Substitutions in a minibinder against a DUF7848 domain-containing protein

The target is a DUF7848 domain-containing protein.

Target sequence: MHEVYGVRRFAVVLDTEPDAEPATVVMECAVCGESGTQVEVAVAGSEVERALARRRAAEWVKRHRDRNREHFTYRLVETSPCRLVPGDWR

Starting binder sequence: NRLQILIEQILAFAKKIVGPKEVEDYRPALEKHAALAPKSDEGDHTFLDLLDVFVDQLKAAATSPEQKKAAKEAAGIADKMKAVARELNANN

A model of the two together, with the target as the first chain:
Amino acid sequence: MHEVYGVRRFAVVLDTEPDAEPATVVMECAVCGESGTQVEVAVAGSEVERALARRRAAEWVKRHRDRNREHFTYRLVETSPCRLVPGDWR
Amino acid sequence: NRLQILIEQILAFAKKIVGPKEVEDYRPALEKHAALAPKSDEGDHTFLDLLDVFVDQLKAAATSPEQKKAAKEAAGIADKMKAVARELNANN
């Protein structure tokens, strides 16, 4: 009886392929649920580009607070594209 | 060109504060946004914001007196880059 099975492990990794979806940043009001303009991270995987995107997304928060003086809490919502890749065999 | 020369100078100071992997993150961002800065007001403002983010990250990472001096030097170069970018945008 053969007992040998190959089990391929997969790893979730950051998707850096040319066809990857963009990473995104958006601010969301925690009081009313309104979302600001989604900002794409211009260079995938770049921490400095993500920080820039956060700065740009935060501009909406100032405008939203101006319209809604009692709304003090927000969510920072970030996405990163991922891909399954074959991992090591066990 | 003038911005590319300044990019190499600011990255030389950044290398004193952060490792090669962080420098390789910074380079494509600086080059991309420097190329876009003269093409539109949005590109110009984005590049200025990137320079602020970049300098803030270097200052936050700098812990030794030598690194803090390098961060101050990088901030000076960033100011020069802002001036050059605004000049190039105005001539577009």

All structures and binding effects described here are computed predictions, not experimental measurements.

Round 1 makes His33Ala, and the binder bearing it is predicted to engage the target less tightly than the parent sequence (the best design so far, here the starting one). His33, on binder helix 2, hydrogen-bonds to target Glu49 and rests against target Leu52. Alanine lacks both the polar group and the reach, which may explain the loss, but the variant cannot be placed reliably on the target. The histidine stays.

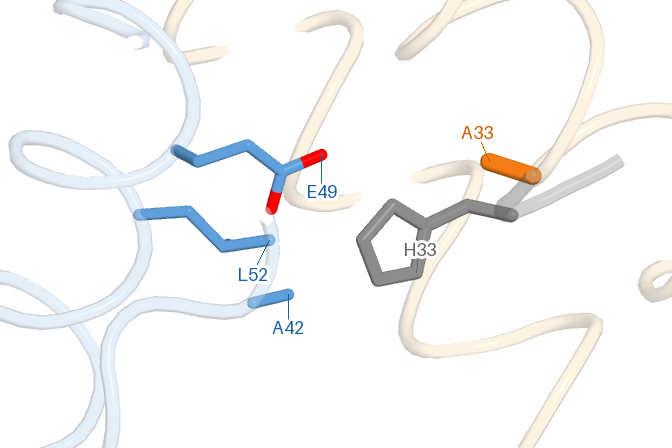
His33Ala beside target Ala42, Glu49 and Leu52, with the old side chain in gray, the new one in orange and target residues in blue. In every panel, a dashed line is a polar contact in that particular model; the text follows the consensus of the predictions, so the two can differ.

Round 2 tries Asp25Glu/Lys32Phe, and next to the parent sequence this variant is predicted to bind worse. Asp25, on binder helix 2, hydrogen-bonds to target Ser46 and to the backbone of target Glu47 and Val48, where a loop runs into a helix. Glu25 keeps no lasting contact. Binder Lys32 only grazes target Ala42, and Phe32 finds no stable partner. A short carboxylate suits the exposed backbone at the start of a helix, so losing Asp25 is a plausible cause, though the two effects are not separated. Neither substitution is kept.

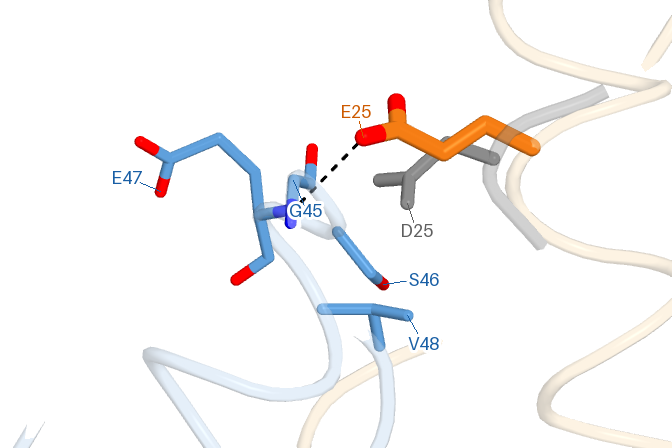
Asp25Glu beside target Gly45, Ser46, Glu47 and Val48.

In round 3, the modelled grip of the Glu42Asp variant neither tightens nor loosens. Glu42, on binder helix 3, just brushes target Arg56, whereas Asp42 forms a salt bridge with it. Elsewhere, binder Gln57 loses its contact with target Val48. The changes may offset each other, or the ion pair may be worth little in competition with water. The parent sequence keeps Glu42.

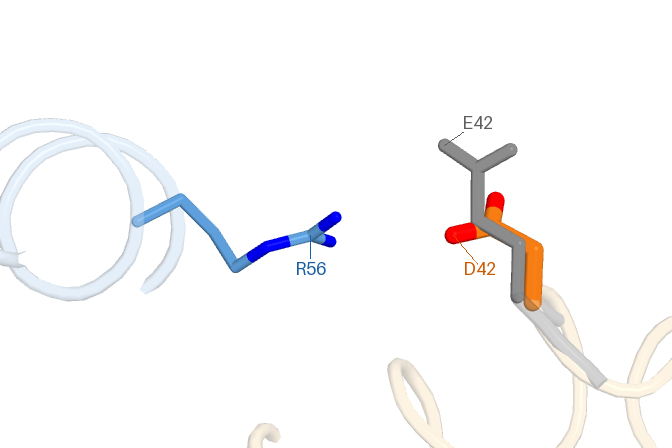
Glu42Asp beside target Arg56.

Round 4 compares Ala29Gly with the parent sequence, and the computed outcome is strongly negative for binding. The methyl group of Ala29, on binder helix 2, sits against target Glu49. The glycine variant yields no trustworthy model of the complex. Glycine removes that methyl and also favors helices much less than alanine does, and either could contribute. Ala29 is retained.

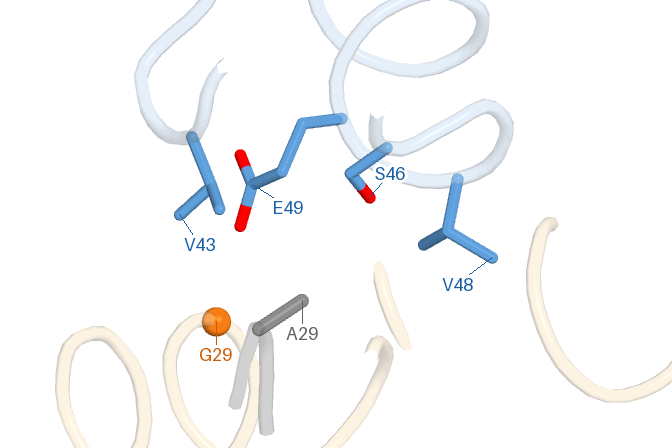
Ala29Gly beside target Val43, Ser46, Val48 and Glu49.

After Asp49Ala in round 5, the binder is expected to hold on to the target more tightly than the parent sequence does. Asp49, on binder helix 3, forms a salt bridge with target Arg55 but also lies near the like charge of target Glu59. Ala49 makes only light contact with target Leu52, Arg55 and Arg56. Meanwhile binder His45 gains a hydrogen bond to target Glu59 and packing against Arg56, and target Val48 gains contact with binder Asp25 while losing binder Gln57. Relief of the repulsion seems to outweigh the lost salt bridge. Asp49Ala enters the parent sequence.

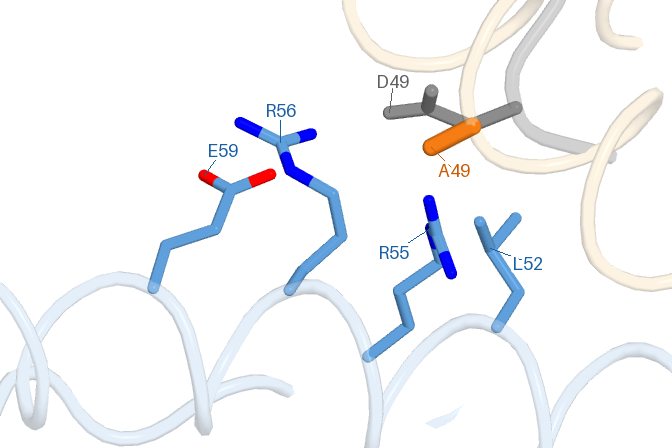
Asp49Ala beside target Leu52, Arg55, Arg56 and Glu59.

Round 6 introduces His33Tyr/His45Tyr, and the result is a steep decline in predicted binding. Binder Tyr33 preserves the hydrogen bond to target Glu49 and the contact with target Leu52. Binder Tyr45 still hydrogen-bonds to target Glu59 and touches Arg56, but no longer packs against Glu59. Binder Ala29 also comes away from target Glu49, and binder Thr46 and Leu50 from target Leu52. One or both larger rings may keep neighboring residues from seating, but this round cannot say which. Both are dropped.

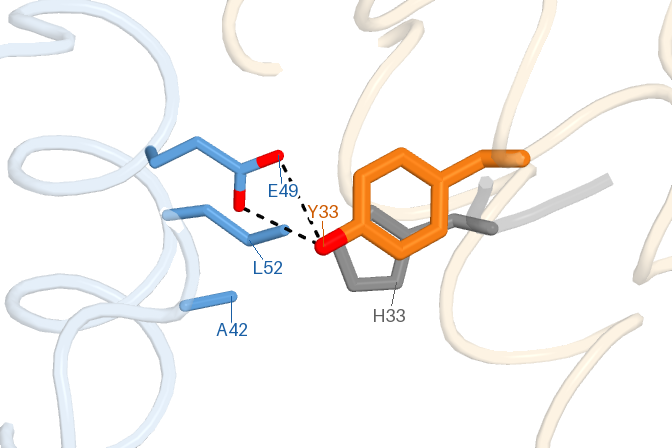
His33Tyr beside target Ala42, Glu49 and Leu52.

In round 7, the binder bearing Ala29Leu/Asp52Glu is predicted to engage the target far less tightly than the parent sequence does. Beforehand, binder Ala29 touches target Glu49, and Asp52 on binder helix 3 lies against target Arg55 in a salt bridge. Both replacements are longer and could crowd these sites, but the modelled complex is too uncertain to show new contacts or assign blame. The parent sequence is unchanged.

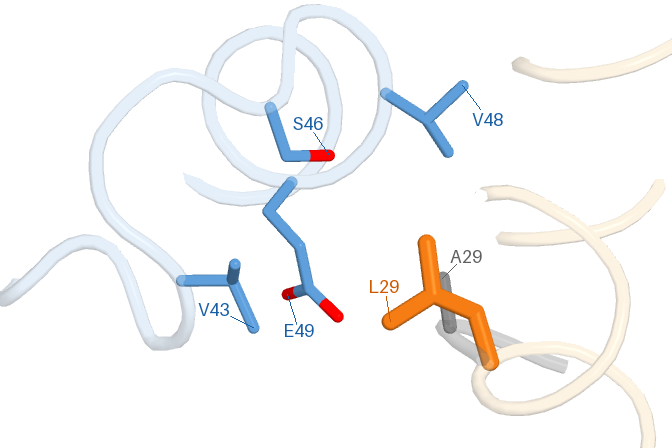
Ala29Leu beside target Val43, Ser46, Val48 and Glu49.

Round 8 tries Asp44Leu/Ala49Leu, and next to the parent sequence this variant is predicted to bind better. Binder Leu49 packs against target Arg55 and Arg56, which alanine scarcely reaches. Arginine has a stretch of hydrocarbon below its charged tip, and leucine can cover this without bringing a negative charge near target Glu59. The gain comes although binder His45 and Thr46 lose contacts with target Arg56, and binder Asp52 its packing against Arg55. Binder position 44 has no stable target contact with either residue, so Leu49 is the likelier contributor, but it is not tested alone. Both substitutions are carried forward.

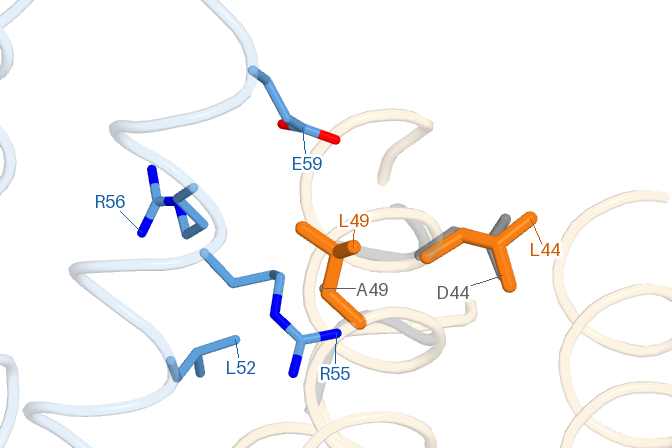
Asp44Leu/Ala49Leu, drawn with target Leu52, Arg55, Arg56 and Glu59.

In round 9, the modelled grip of the Tyr26Ile variant loosens. Either residue at this spot on binder helix 2 touches target Val48. With isoleucine, however, the adjacent binder Asp25 loses its packing against target Ser46 and Val48 and its hydrogen bond to the Val48 backbone. The aromatic ring may help position Asp25 in a way that a shorter, branched side chain cannot. Tyr26 stays.

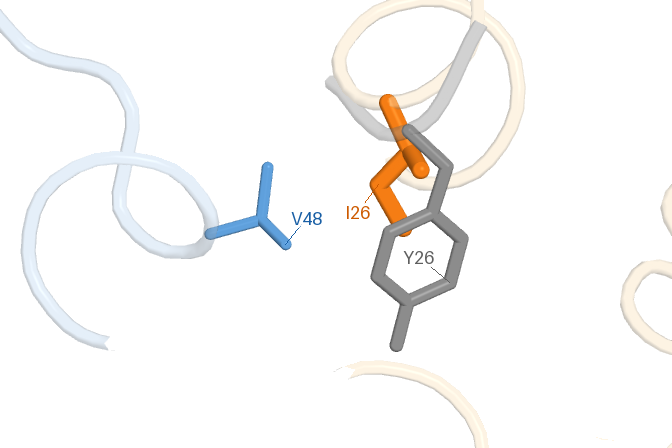
Tyr26Ile beside target Val48.

Round 10 compares His45Asn with the parent sequence, and the computed outcome is negative for binding. His45, on binder helix 3, both hydrogen-bonds to target Glu59 and leans on it, while Asn45 holds no consistent contact. Asparagine can donate a hydrogen bond too, but is probably too short to do so here. A new contact between binder Leu49 and target Leu52 does not make up the difference, and His45 is retained.

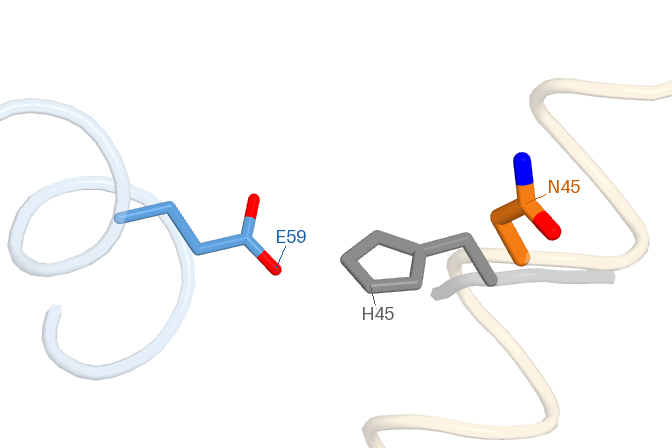
His45Asn beside target Glu59.

After Phe54Ile in round 11, the binder is expected to hold on to the target more tightly than the parent sequence does. Phe54, on binder helix 3, has no persistent contact with the target, and Ile54 only skims target Val48. So light a touch does not explain the gain, though the smaller side chain might let the binder's helices settle differently. Phe54Ile joins the parent sequence.

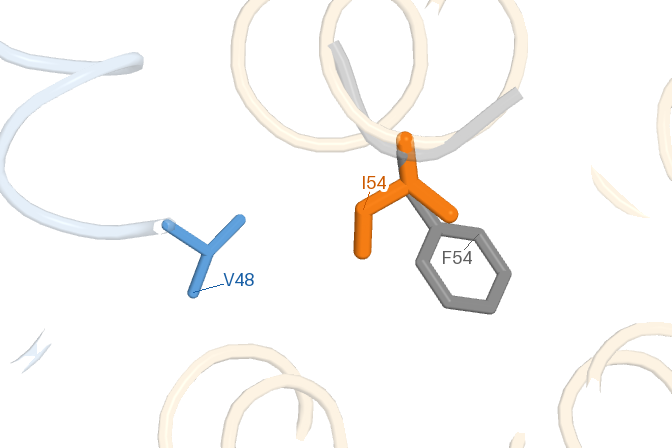
Phe54Ile beside target Val48.

Round 12 introduces Ala29Trp, and what follows is a large decline in predicted binding. Binder Trp29 keeps the contact with target Glu49, adds one with Val48 and hydrogen-bonds to target Ser46. At the same time, binder Asp25 loses its hydrogen bonds to Ser46 and to the backbone of target Glu47 and Val48. The bulky indole appears to displace Asp25, and its own contacts seem a poor exchange. The substitution is discarded.

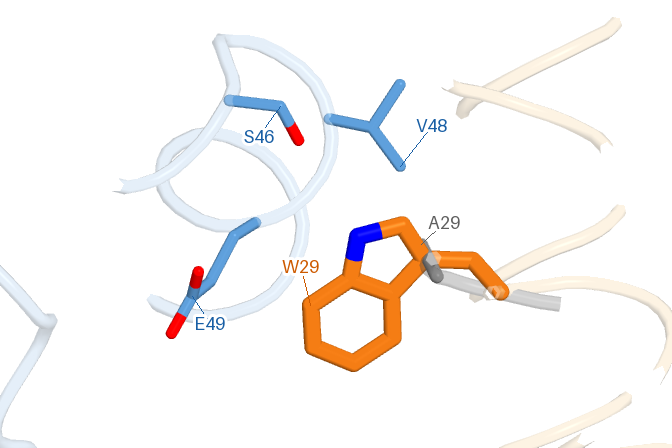
Ala29Trp beside target Ser46, Val48 and Glu49.

In round 13, the binder bearing Tyr26Phe is predicted to engage the target about as tightly as the parent sequence does. Binder Phe26 lies against target Val48 just as tyrosine does. Taken with the isoleucine result, this suggests that the ring matters and the hydroxyl is dispensable. The parent sequence keeps Tyr26.

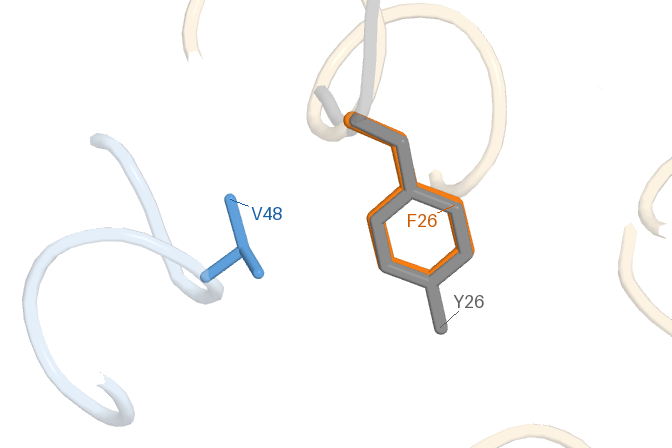
Tyr26Phe beside target Val48.

Round 14 tries Ala34Ser, and next to the parent sequence this variant is predicted to bind about equally well. Neither residue at this position on binder helix 2 makes a sustained contact with the target, so the added hydroxyl presumably has nothing to offer the interface. Ala34 stays.

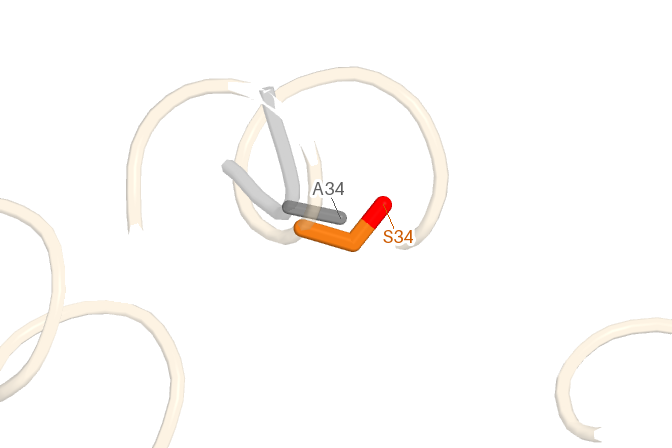
Ala34Ser, with no target residue close enough to be drawn.

In round 15, the modelled grip of the His33Tyr variant is essentially unchanged. Binder Tyr33 reproduces the hydrogen bond to target Glu49 and the contact with target Leu52, and also rests on Glu49. That glutamate gains a salt bridge with binder Lys32 and loses its contact with binder Ala29. Either polar ring therefore seems to serve. This points to His45Tyr, or the two tyrosines together, as the trouble in round 6, although the parent sequence has changed since then. His33 is kept.

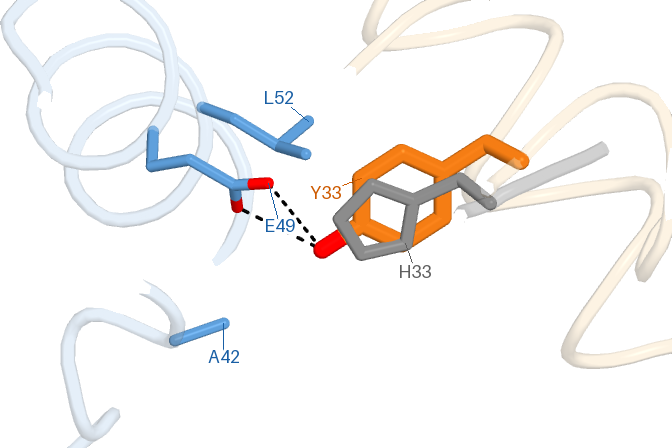
His33Tyr beside target Ala42, Glu49 and Leu52.

Round 16 compares Tyr26Phe/Ala29Leu with the parent sequence, and the computed outcome is strongly negative for binding. Binder Phe26 still meets target Val48, and Leu29 reaches both Val48 and Glu49. Binder Asp25, however, lets go of target Ser46 and the Glu47 backbone. New contacts from binder Thr46 to target Arg56 and from binder Leu49 to target Leu52 do not compensate. Since Tyr26Phe alone is neutral in the same parent sequence, Ala29Leu is the probable cause, apparently crowding out Asp25 much as tryptophan does. Neither substitution is adopted.

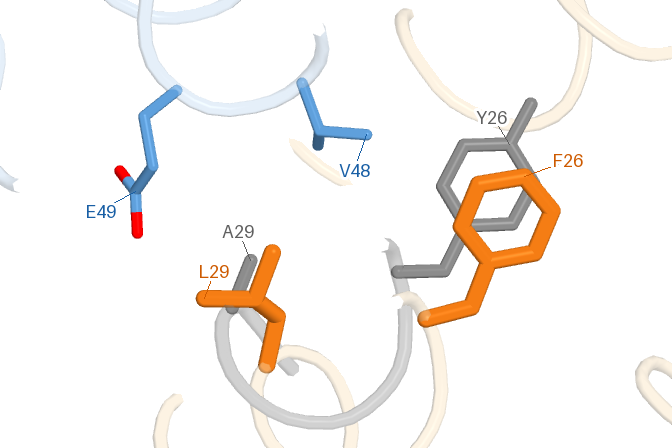
Tyr26Phe/Ala29Leu beside target Val48 and Glu49.

After Ala12Lys in round 17, the binder is expected to hold on to the target about as tightly as the parent sequence does. Position 12 lies on binder helix 1, away from the interface, and neither side chain engages the target. The added positive charge is probably too distant to matter, and it is not carried forward.

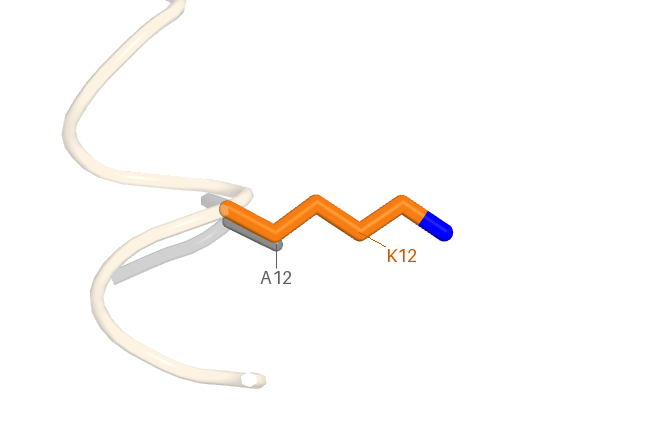
Ala12Lys, with no target residue close enough to be drawn.

Round 18 introduces Asp25Glu/Leu49Asp, and the result is a decline in predicted binding. Binder Glu25 keeps the hydrogen bonds to the backbone of target Glu47 and Val48, but lacks the one to Ser46 and the packing against Val48. Binder Asp49 still lies against target Arg55 and Arg56 and forms a salt bridge with Arg55, yet it returns a negative charge to the vicinity of target Glu59, and binder His45 loses its hold on that residue. Target Arg55 also trades a salt bridge with binder Asp56 for one with binder Asp52, and binder Thr46 gains a hydrogen bond to target Arg56. The pattern fits the repulsion inferred in round 5, though either substitution may contribute. Both are dropped.

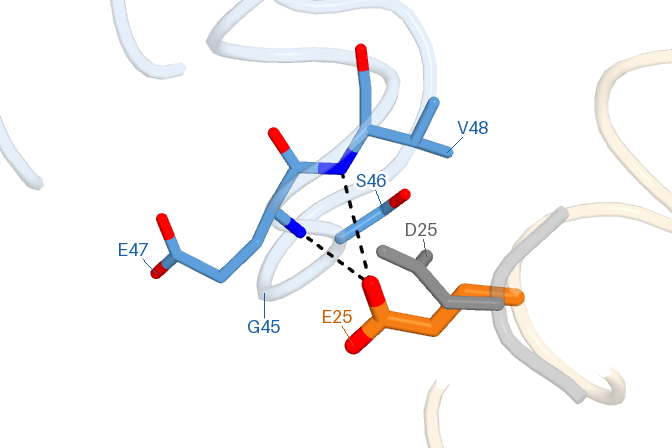
Asp25Glu beside target Gly45, Ser46, Glu47 and Val48.

The highest-ranked variant in the series is the one from round 11. It differs from the starting binder by Asp44Leu/Asp49Leu/Phe54Ile, is predicted to bind far better, and has a confidently modelled interface.

Final binder sequence: NRLQILIEQILAFAKKIVGPKEVEDYRPALEKHAALAPKSDEGLHTFLLLLDVIVDQLKAAATSPEQKKAAKEAAGIADKMKAVARELNANN

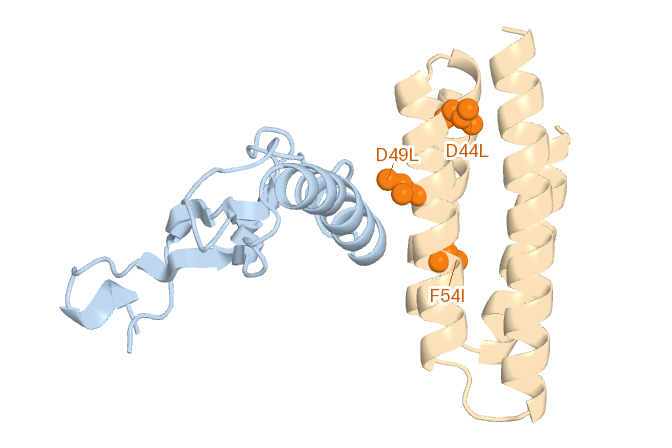
The whole final complex, with the target in pale blue, the binder in pale orange and the side chains that differ from the start as orange spheres.

On binder helix 2, the predictions favor an aspartate at position 25 to hydrogen-bond with target Ser46 and the backbone of Glu47 and Val48, with an aromatic ring at binder position 26 resting on Val48. Binder position 29 calls for alanine against target Glu49, as every variant with glycine, leucine or tryptophan there fares far worse. Binder position 33 suits a ring that can hydrogen-bond to target Glu49 while covering Leu52, either histidine or tyrosine.

On binder helix 3, they favor histidine at position 45 to pair with target Glu59, and a nonpolar residue at position 49 against target Arg55 and Arg56. The best variant has leucine there, along with Leu44 and Ile54, whose roles the contacts leave unclear. Binder Thr46 and Leu50 cover target Leu52, binder Val53 meets target Ala51 and Arg55, and binder Glu42 and Asp56 form salt bridges with target Arg56 and Arg55 respectively, though of these five positions only 42 is varied. The predictions argue against an acid at binder position 49, shorter side chains in place of the rings at 26, 33 and 45, and any bulk at 29 that adds contacts at the expense of the Asp25 hydrogen bonds.